Substitutions in a nanobody against an Armatimonadota protein

The target is the copper amine oxidase-like N-terminal domain-containing protein from Armatimonadota.

Target sequence: MPYNIQGQDVQLGSEPFLHGNNKHYVPLRDMVDALGGTVAFDNESKSATATIGQWTASIQMGNENVVVSGTPVTLSAPPFVEDGQMFVPFDFFHDAFGYSVSLAGDTVNVSNPNAA

Starting nanobody, numbered sequentially along the chain: DVQLVESGGGLVQPGGSLRLSCAASGFTFSLYNMGWFRQAPGKEREFIGAIRRDGGRTFYAVSVKGRFTISRDNSKNTLYLQMNSLRPEDTAVYYCAAGSFPGILLLSNVDYWGQGTLVTVSS

Predicted structure:
């Protein structure tokens, strides 16, 4: 089960995978879409803007320093782009948006700690 | 009053297909994320798939990968589930669900449930 979102097993477009930098990565757009947000991607600059609720993250390939609604945040590994699709380290959603995120085996677990 | 009414359930042989419909009324259908859940006897209700209110982006449980397809027709206030390559383990009561919470429809965030339609997969 590659993704578990608040106790629900979910299939996304790409499974979590281990990159050569020993970090697991997940597809940005698929995960943001599942969490109710939107992504705008610029292939020329290899950058993305991800919005969930009132929070907006500005993300660029190769740069682990992102800006979330004006506040700098450092990711555990740099994002990369492959085949026009941006991938982020699995813990990006914790670092940028405050979700509870964990990795159990090959399963990425994401939950909203303040879901009510 | 809000109503979600499922139809299309029945008995089908393994390898067969069924199409479920869910007719919705009493709320603005286009503002709700919609989904399907199922409950087999003695089991907890499990997520099958969901479709976002905007853009129609779909999500599925791993257990139905490549076999089930969710669609919606906002002009008819109707949610659909096309089930192909059915297996005995797909036997369950299937529930239509609606929620206004952003993102994938979660069991914990369902606002409205249908009454369910029984699907039996048996020779």
């Amino acid at each position: 089960m590659p993704y578990n979102i608040q106790g629900q097993d979910v299939q996304l477009g790409s499974e979590p995978f281990l990159h050569g930098n020993n970090k697991h990565y997940v597809p940005l757009r698929d995960m943001v879409d599942a969490l109710g947000g939107t992504v705008a991607f610029d292939n020329e600059s290899k950058s993305a803007t991800a919005t969930i609720g009132q929070w907006t993250a500005s993300i660029q390939m190769g740069n682990e320093n992102v800006v979330v609604s004006g506040t700098p945040v450092t990711l555990s590994a740099p994002p990369f782009v492959e085949d026009g699709q941006m991938f982020v380290p699995f813990d990006f959603f914790h670092d940028a948006f405050g979700y509870s995120v964990s990795l159990a085996g090959d399963t990425v677990n994401v939950s909203n700690p303040n879901a009510a | 009053d809000v109503q979600l009414v499922e139809s299309g359930g029945g008995l089908v042989q393994p390898g067969g297909s069924l199409r479920l419909s869910c007719a919705a009324s009493g709320f603005t259908f286009s503002l709700y994320n919609m989904g399907w859940f199922r409950q087999a006897p003695g089991k907890e209700r499990e997520f099958i798939g969901a479709i976002r209110r905007d853009g129609g982006r779909t999500f599925y449980a791993v257990s139905v990968k490549g076999r089930f397809t969710i669609s919606r027709d906002n002009s008819k206030n109707t949610l659909y589930l096309q089930m192909n390559s059915l297996r005995p383990e797909d036997t369950a009561v299937y529930y239509c669900a609606a929620g206004s919470f952003p993102g994938i429809l979660l069991l914990s965030n369902v606002d409205y449930w249908g009454q369910g339609t029984l699907v039996t997969v048996s020779s």

However plausible they look, the structures and binding effects here are all computed predictions, not measurements.

Does I104A/L107V damage the interface? In the starting binder, our first baseline, CDR3 residue I104 rests against target V10 and A34 and shares a backbone hydrogen bond with A34, while the L107 backbone bonds to target Q8. Yes, predicted binding suffers, and the baseline stays. The variant cannot be placed reliably. Alanine may be too small to cover the nonpolar patch, though L107V could also contribute.

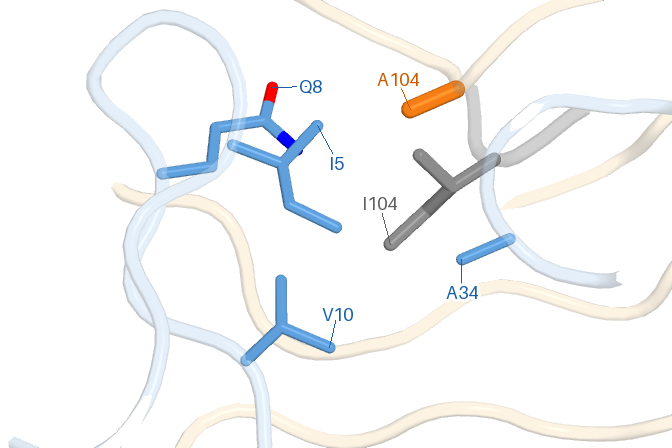
I104A overlaid on the baseline pose, with the old side chain gray, the new one orange, and target I5, Q8, V10 and A34 blue. These views use one predicted model apiece and draw its polar contacts as dashes; the text counts only contacts that most of the models share.

Should we expect R57A/I104F to leave binding intact or change it? In CDR2, R57 forms salt bridges with target D30 and D33, while binder I104 covers target V10 and A34. The prediction is a change for the worse, with no dependable binding geometry. Lost charge pairing, crowding by the larger ring, or both could be responsible, and neither substitution is kept.

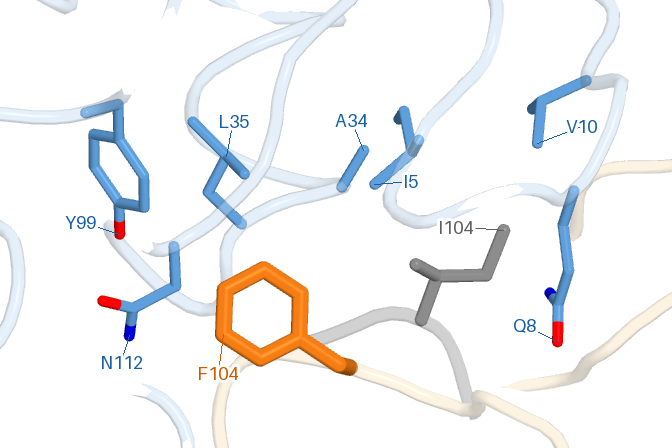
I104F overlaid on the baseline pose, near target V10, A34 and L35.

What does I104N alone, at that same contact with target V10 and A34, do to affinity? It reduces predicted affinity and is set aside. No clear complex emerges. Asparagine is close to isoleucine in size, so its polar amide is probably what suits this nonpolar patch poorly.

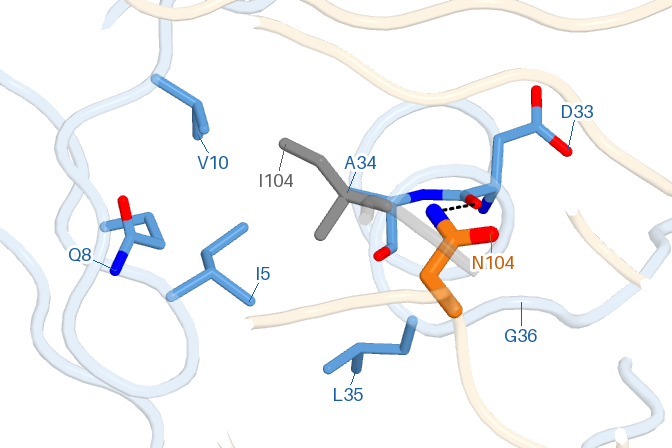
I104N with target V10, A34 and their neighbors.

Does G103Y gain or lose affinity? This CDR3 glycine only grazes the target stretch from D33 to G36. The variant is predicted to lose affinity, so glycine stays. Its placement is uncertain, but there may be no room for a ring at the end of the target helix, or the binder loop may need glycine's flexibility.

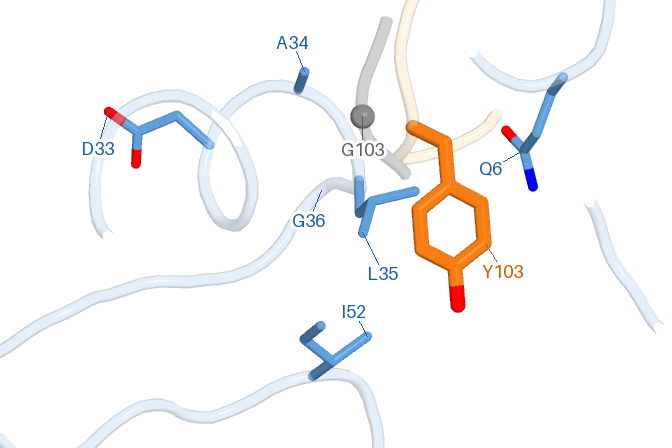
G103Y beside target D33, A34, L35 and G36.

Does G103E/L105N make the association less stable? It alters the same glycine along with CDR3 residue L105, whose backbone hydrogen bonds to target Q8. Yes, the modelled association weakens, and the pair is dropped. No trustworthy contacts can be read. Glutamate might be crowded, or repelled by target D33, but its effect cannot be separated from that of L105N.

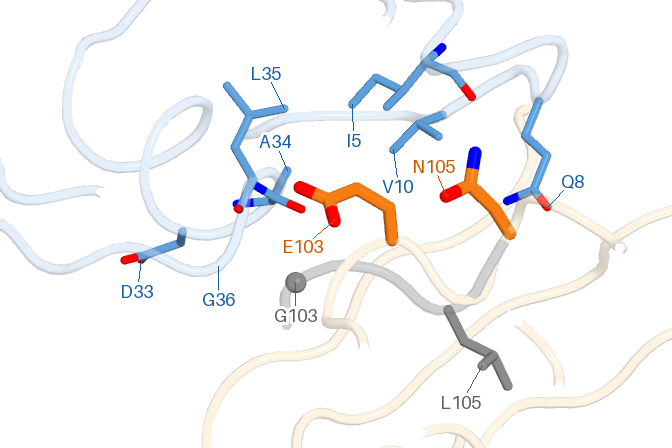
G103E/L105N overlaid on the baseline pose, near target Q8, D33 and A34.

Is F101Y, at a CDR3 position that just brushes target N112, an upgrade or a downgrade? Neither: predicted binding moves sideways, and the baseline is unchanged. Tyrosine makes the same faint contact, suggesting that its added hydroxyl finds little to do in this version of the loop.

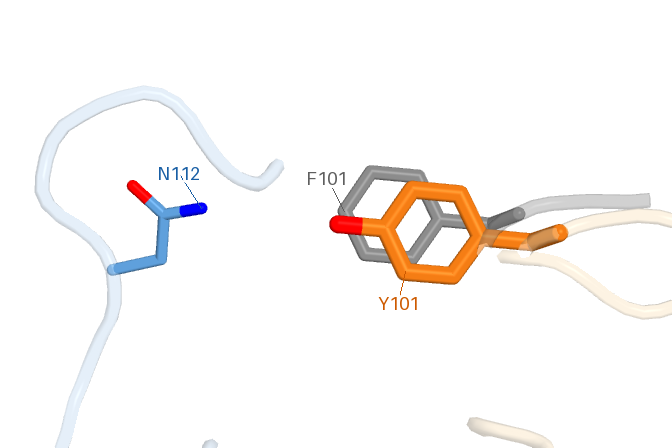
F101Y with target N112.

Does L106T harm the interface, given that this CDR3 leucine lies against target Q6 and Q8? No, it is predicted to benefit binding, and this variant becomes the baseline. T106 still sits against target Q8 but no longer against Q6. A smaller, polar side chain may be a better neighbor for these glutamines, although the contacts alone do not explain the gain.

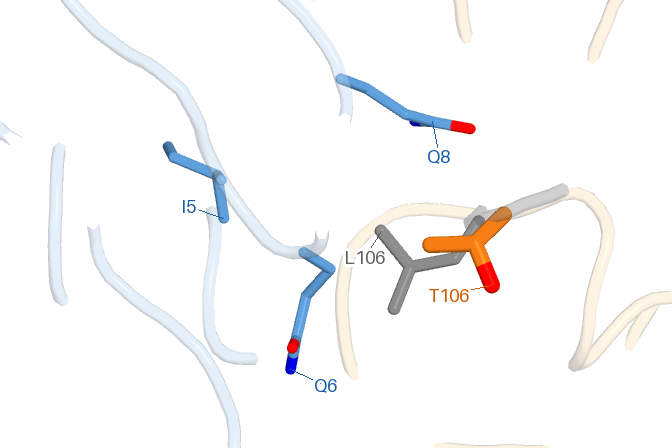
L106T with target I5, Q6 and Q8.

Will F59H leave binding intact or change it? The CDR2 phenylalanine nestles against target V10, L12, D33 and A34. Computed binding changes greatly for the worse, so F59 is retained. The variant finds no convincing position on the target. Histidine is smaller and more polar, and probably covers this largely hydrophobic surface poorly.

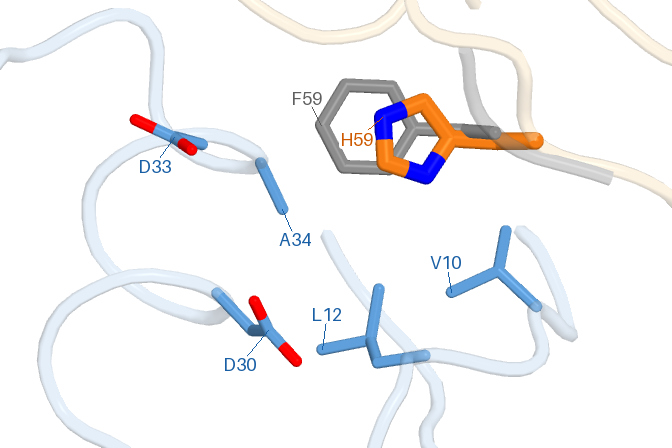
F59H among target V10, L12, D30, D33 and A34.

What does I104S do to affinity? In the current baseline, I104 touches target V10 and keeps its backbone bond to target A34. Predicted affinity falls sharply, and the substitution is discarded. The bound arrangement is unresolved, but a short, polar serine presumably gives up the hydrophobic contact that helps seat the loop.

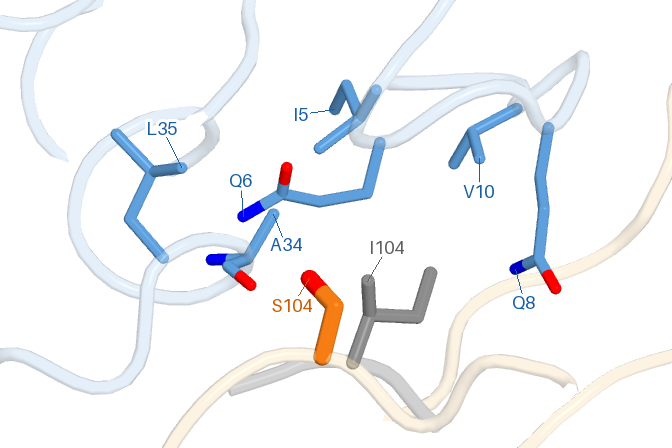
I104S overlaid on the baseline pose, near target V10, A34 and L35.

Does F101Y/P102S lose or gain affinity relative to the baseline? In CDR3, F101 now has no consistent target contact, and P102 only skims target G36. The variant gains predicted affinity, and both substitutions are carried forward. Y101 lightly touches target Q6, and S102 stays in faint contact with target G36. Since F101Y alone was neutral earlier, removing proline may let the loop settle better, but P102S is not tested alone and the baseline has changed in between.

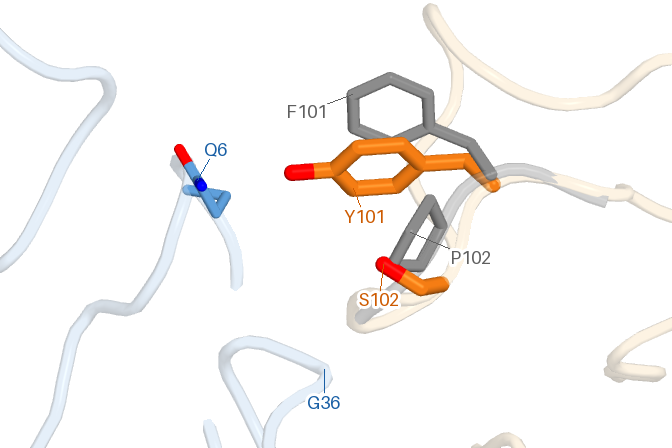
F101Y/P102S with target Q6 and G36.

Does Y101R/G103F destabilize the association? Both binder residues make only glancing contacts, Y101 with target Q6 and G103 with target A34, L35 and G36. Yes, the association is predicted to be far less stable, and the baseline stands. The model cannot settle on a placement. As with the other replacements of G103, a large side chain may not fit, though the new arginine could share the blame.

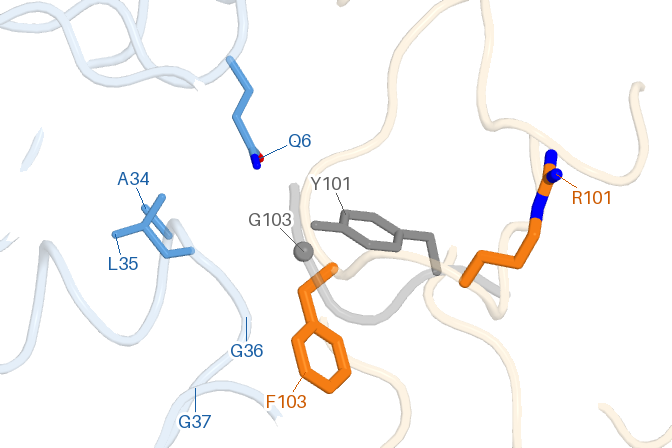
Y101R/G103F near target Q6, A34, L35 and G36.

Is N33S/D54E an upgrade or a downgrade? Neither binder residue, N33 in CDR1 or D54 in CDR2, makes lasting contact with the target. It is a predicted upgrade and becomes the baseline. The new residues make no lasting contact either, but binder R52 now presses against target D33 and G36 and adds a hydrogen bond to the G36 backbone. One or both substitutions may act indirectly, by helping to position that arginine.

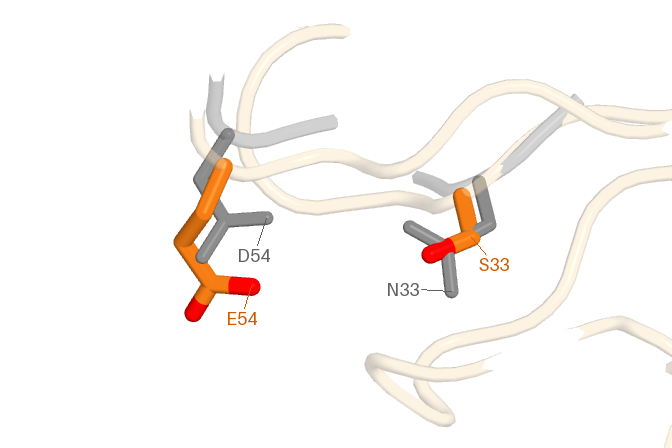
N33S/D54E, with no target residue close enough to draw.

Does Y101L/I104L damage the interface? In this baseline, Y101 hydrogen bonds to the backbone of target L35, while I104 contacts target V10 and A34. Yes, predicted binding suffers badly, and neither substitution is adopted. L101 loses steady contact with the target. L104 keeps the contact and backbone bond with target A34 but trades target V10 for I5. The lost hydrogen bond, the shifted packing of a differently branched side chain, or both may account for the drop.

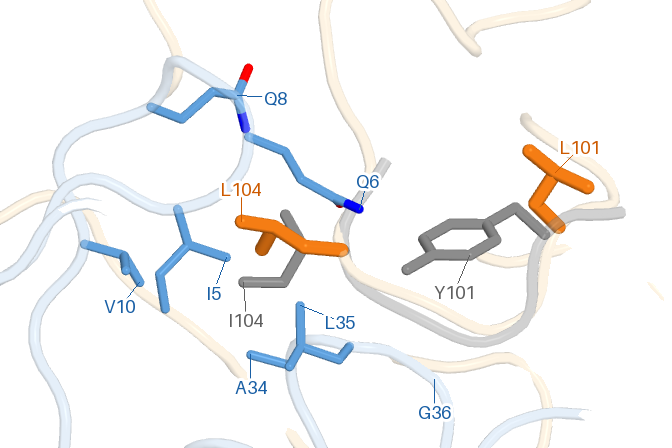
Y101L/I104L with target I5, V10, A34 and L35.

Should L105N leave binding intact, given that binder L105 bonds to target Q8 through its backbone? Binding is predicted to become much worse, so leucine stays. No reliable complex is available to show why. Asparagine could in principle make the same backbone bond, which suggests that the leucine side chain helps hold CDR3 in shape.

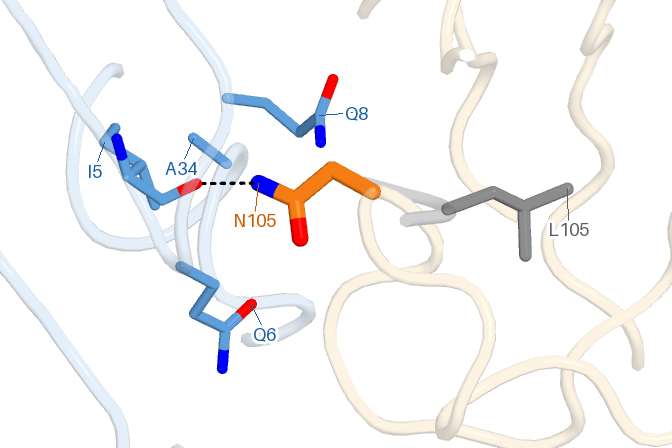
L105N near target I5, Q6, Q8 and A34.

What does R52Y/T106Q do to affinity? Binder R52 forms a salt bridge with target D33 and hydrogen bonds to the backbones of target G36 and G37, while T106 leans on target Q8. The pair greatly reduces predicted affinity and is rejected. The new contacts are uncertain. Tyrosine cannot reproduce arginine's charge or its spread of hydrogen bonds, a likely cause, although the longer glutamine may also matter.

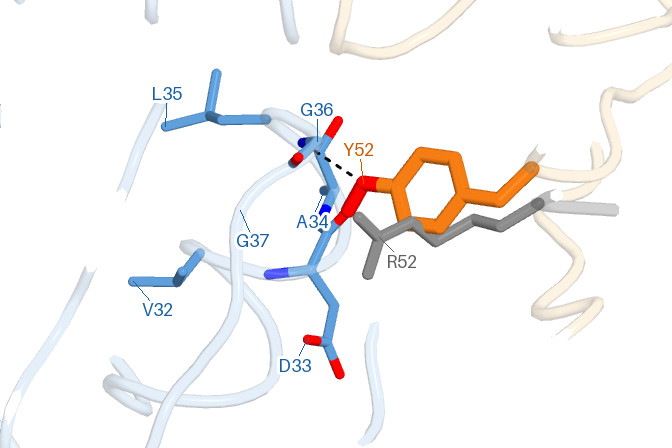
R52Y beside target D33, G36 and G37.

Does R57I/L105G gain or lose affinity? Binder R57 pairs with target D30 and D33, and the L105 backbone bonds to target Q8. The variant loses a great deal of predicted affinity, leaving the baseline in place. It has no well-defined bound position. Isoleucine cannot form the salt bridges and glycine may loosen CDR3, so either could explain the loss.

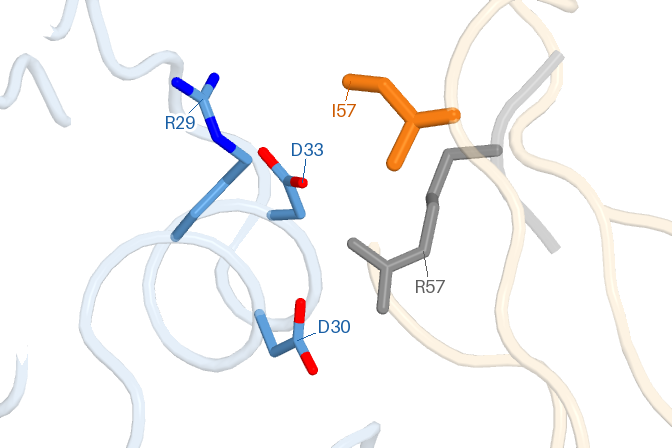
R57I with target R29, D30 and D33.

The best design overall is N33S/D54E/F101Y/P102S/L106T. It is predicted to bind far better than the starting nanobody, although its interface is modelled with only moderate confidence.

Final sequence: DVQLVESGGGLVQPGGSLRLSCAASGFTFSLYSMGWFRQAPGKEREFIGAIRREGGRTFYAVSVKGRFTISRDNSKNTLYLQMNSLRPEDTAVYYCAAGSYSGILTLSNVDYWGQGTLVTVSS

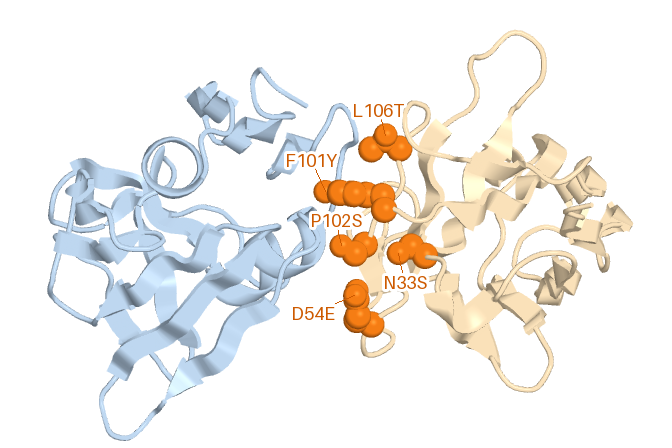
The final complex, with the target pale blue, the binder pale orange and the side chains that differ from the start as orange spheres.

The predictions favor a binder that meets the target's acidic helix with positive charge and covers the nonpolar patch beside it. Binder R57 pairs with target D30 and D33, and R52 pairs with D33 while reaching the target backbone at G36 and G37, perhaps helped by binder S33 and E54. Around target V10, L12 and A34, the favored binder side chains are hydrophobic: phenylalanine at 59 and isoleucine at 104. The framework adds contacts that no variant tests, with F47 at target Q8 and Y60, V62 and K65 at target Q11.

In CDR3, the predictions favor Y101 and S102, which hydrogen bond to the target backbone at L35 and G36 in the final model, together with glycine at 103, leucine at 105 and a small, polar threonine at 106 against target Q8. They argue against polar replacements at binder positions 59, 104 and 105 and against bulk at 103. Removing either arginine or exchanging I104 for another hydrophobic residue also looks unfavorable, though that evidence comes only from paired substitutions.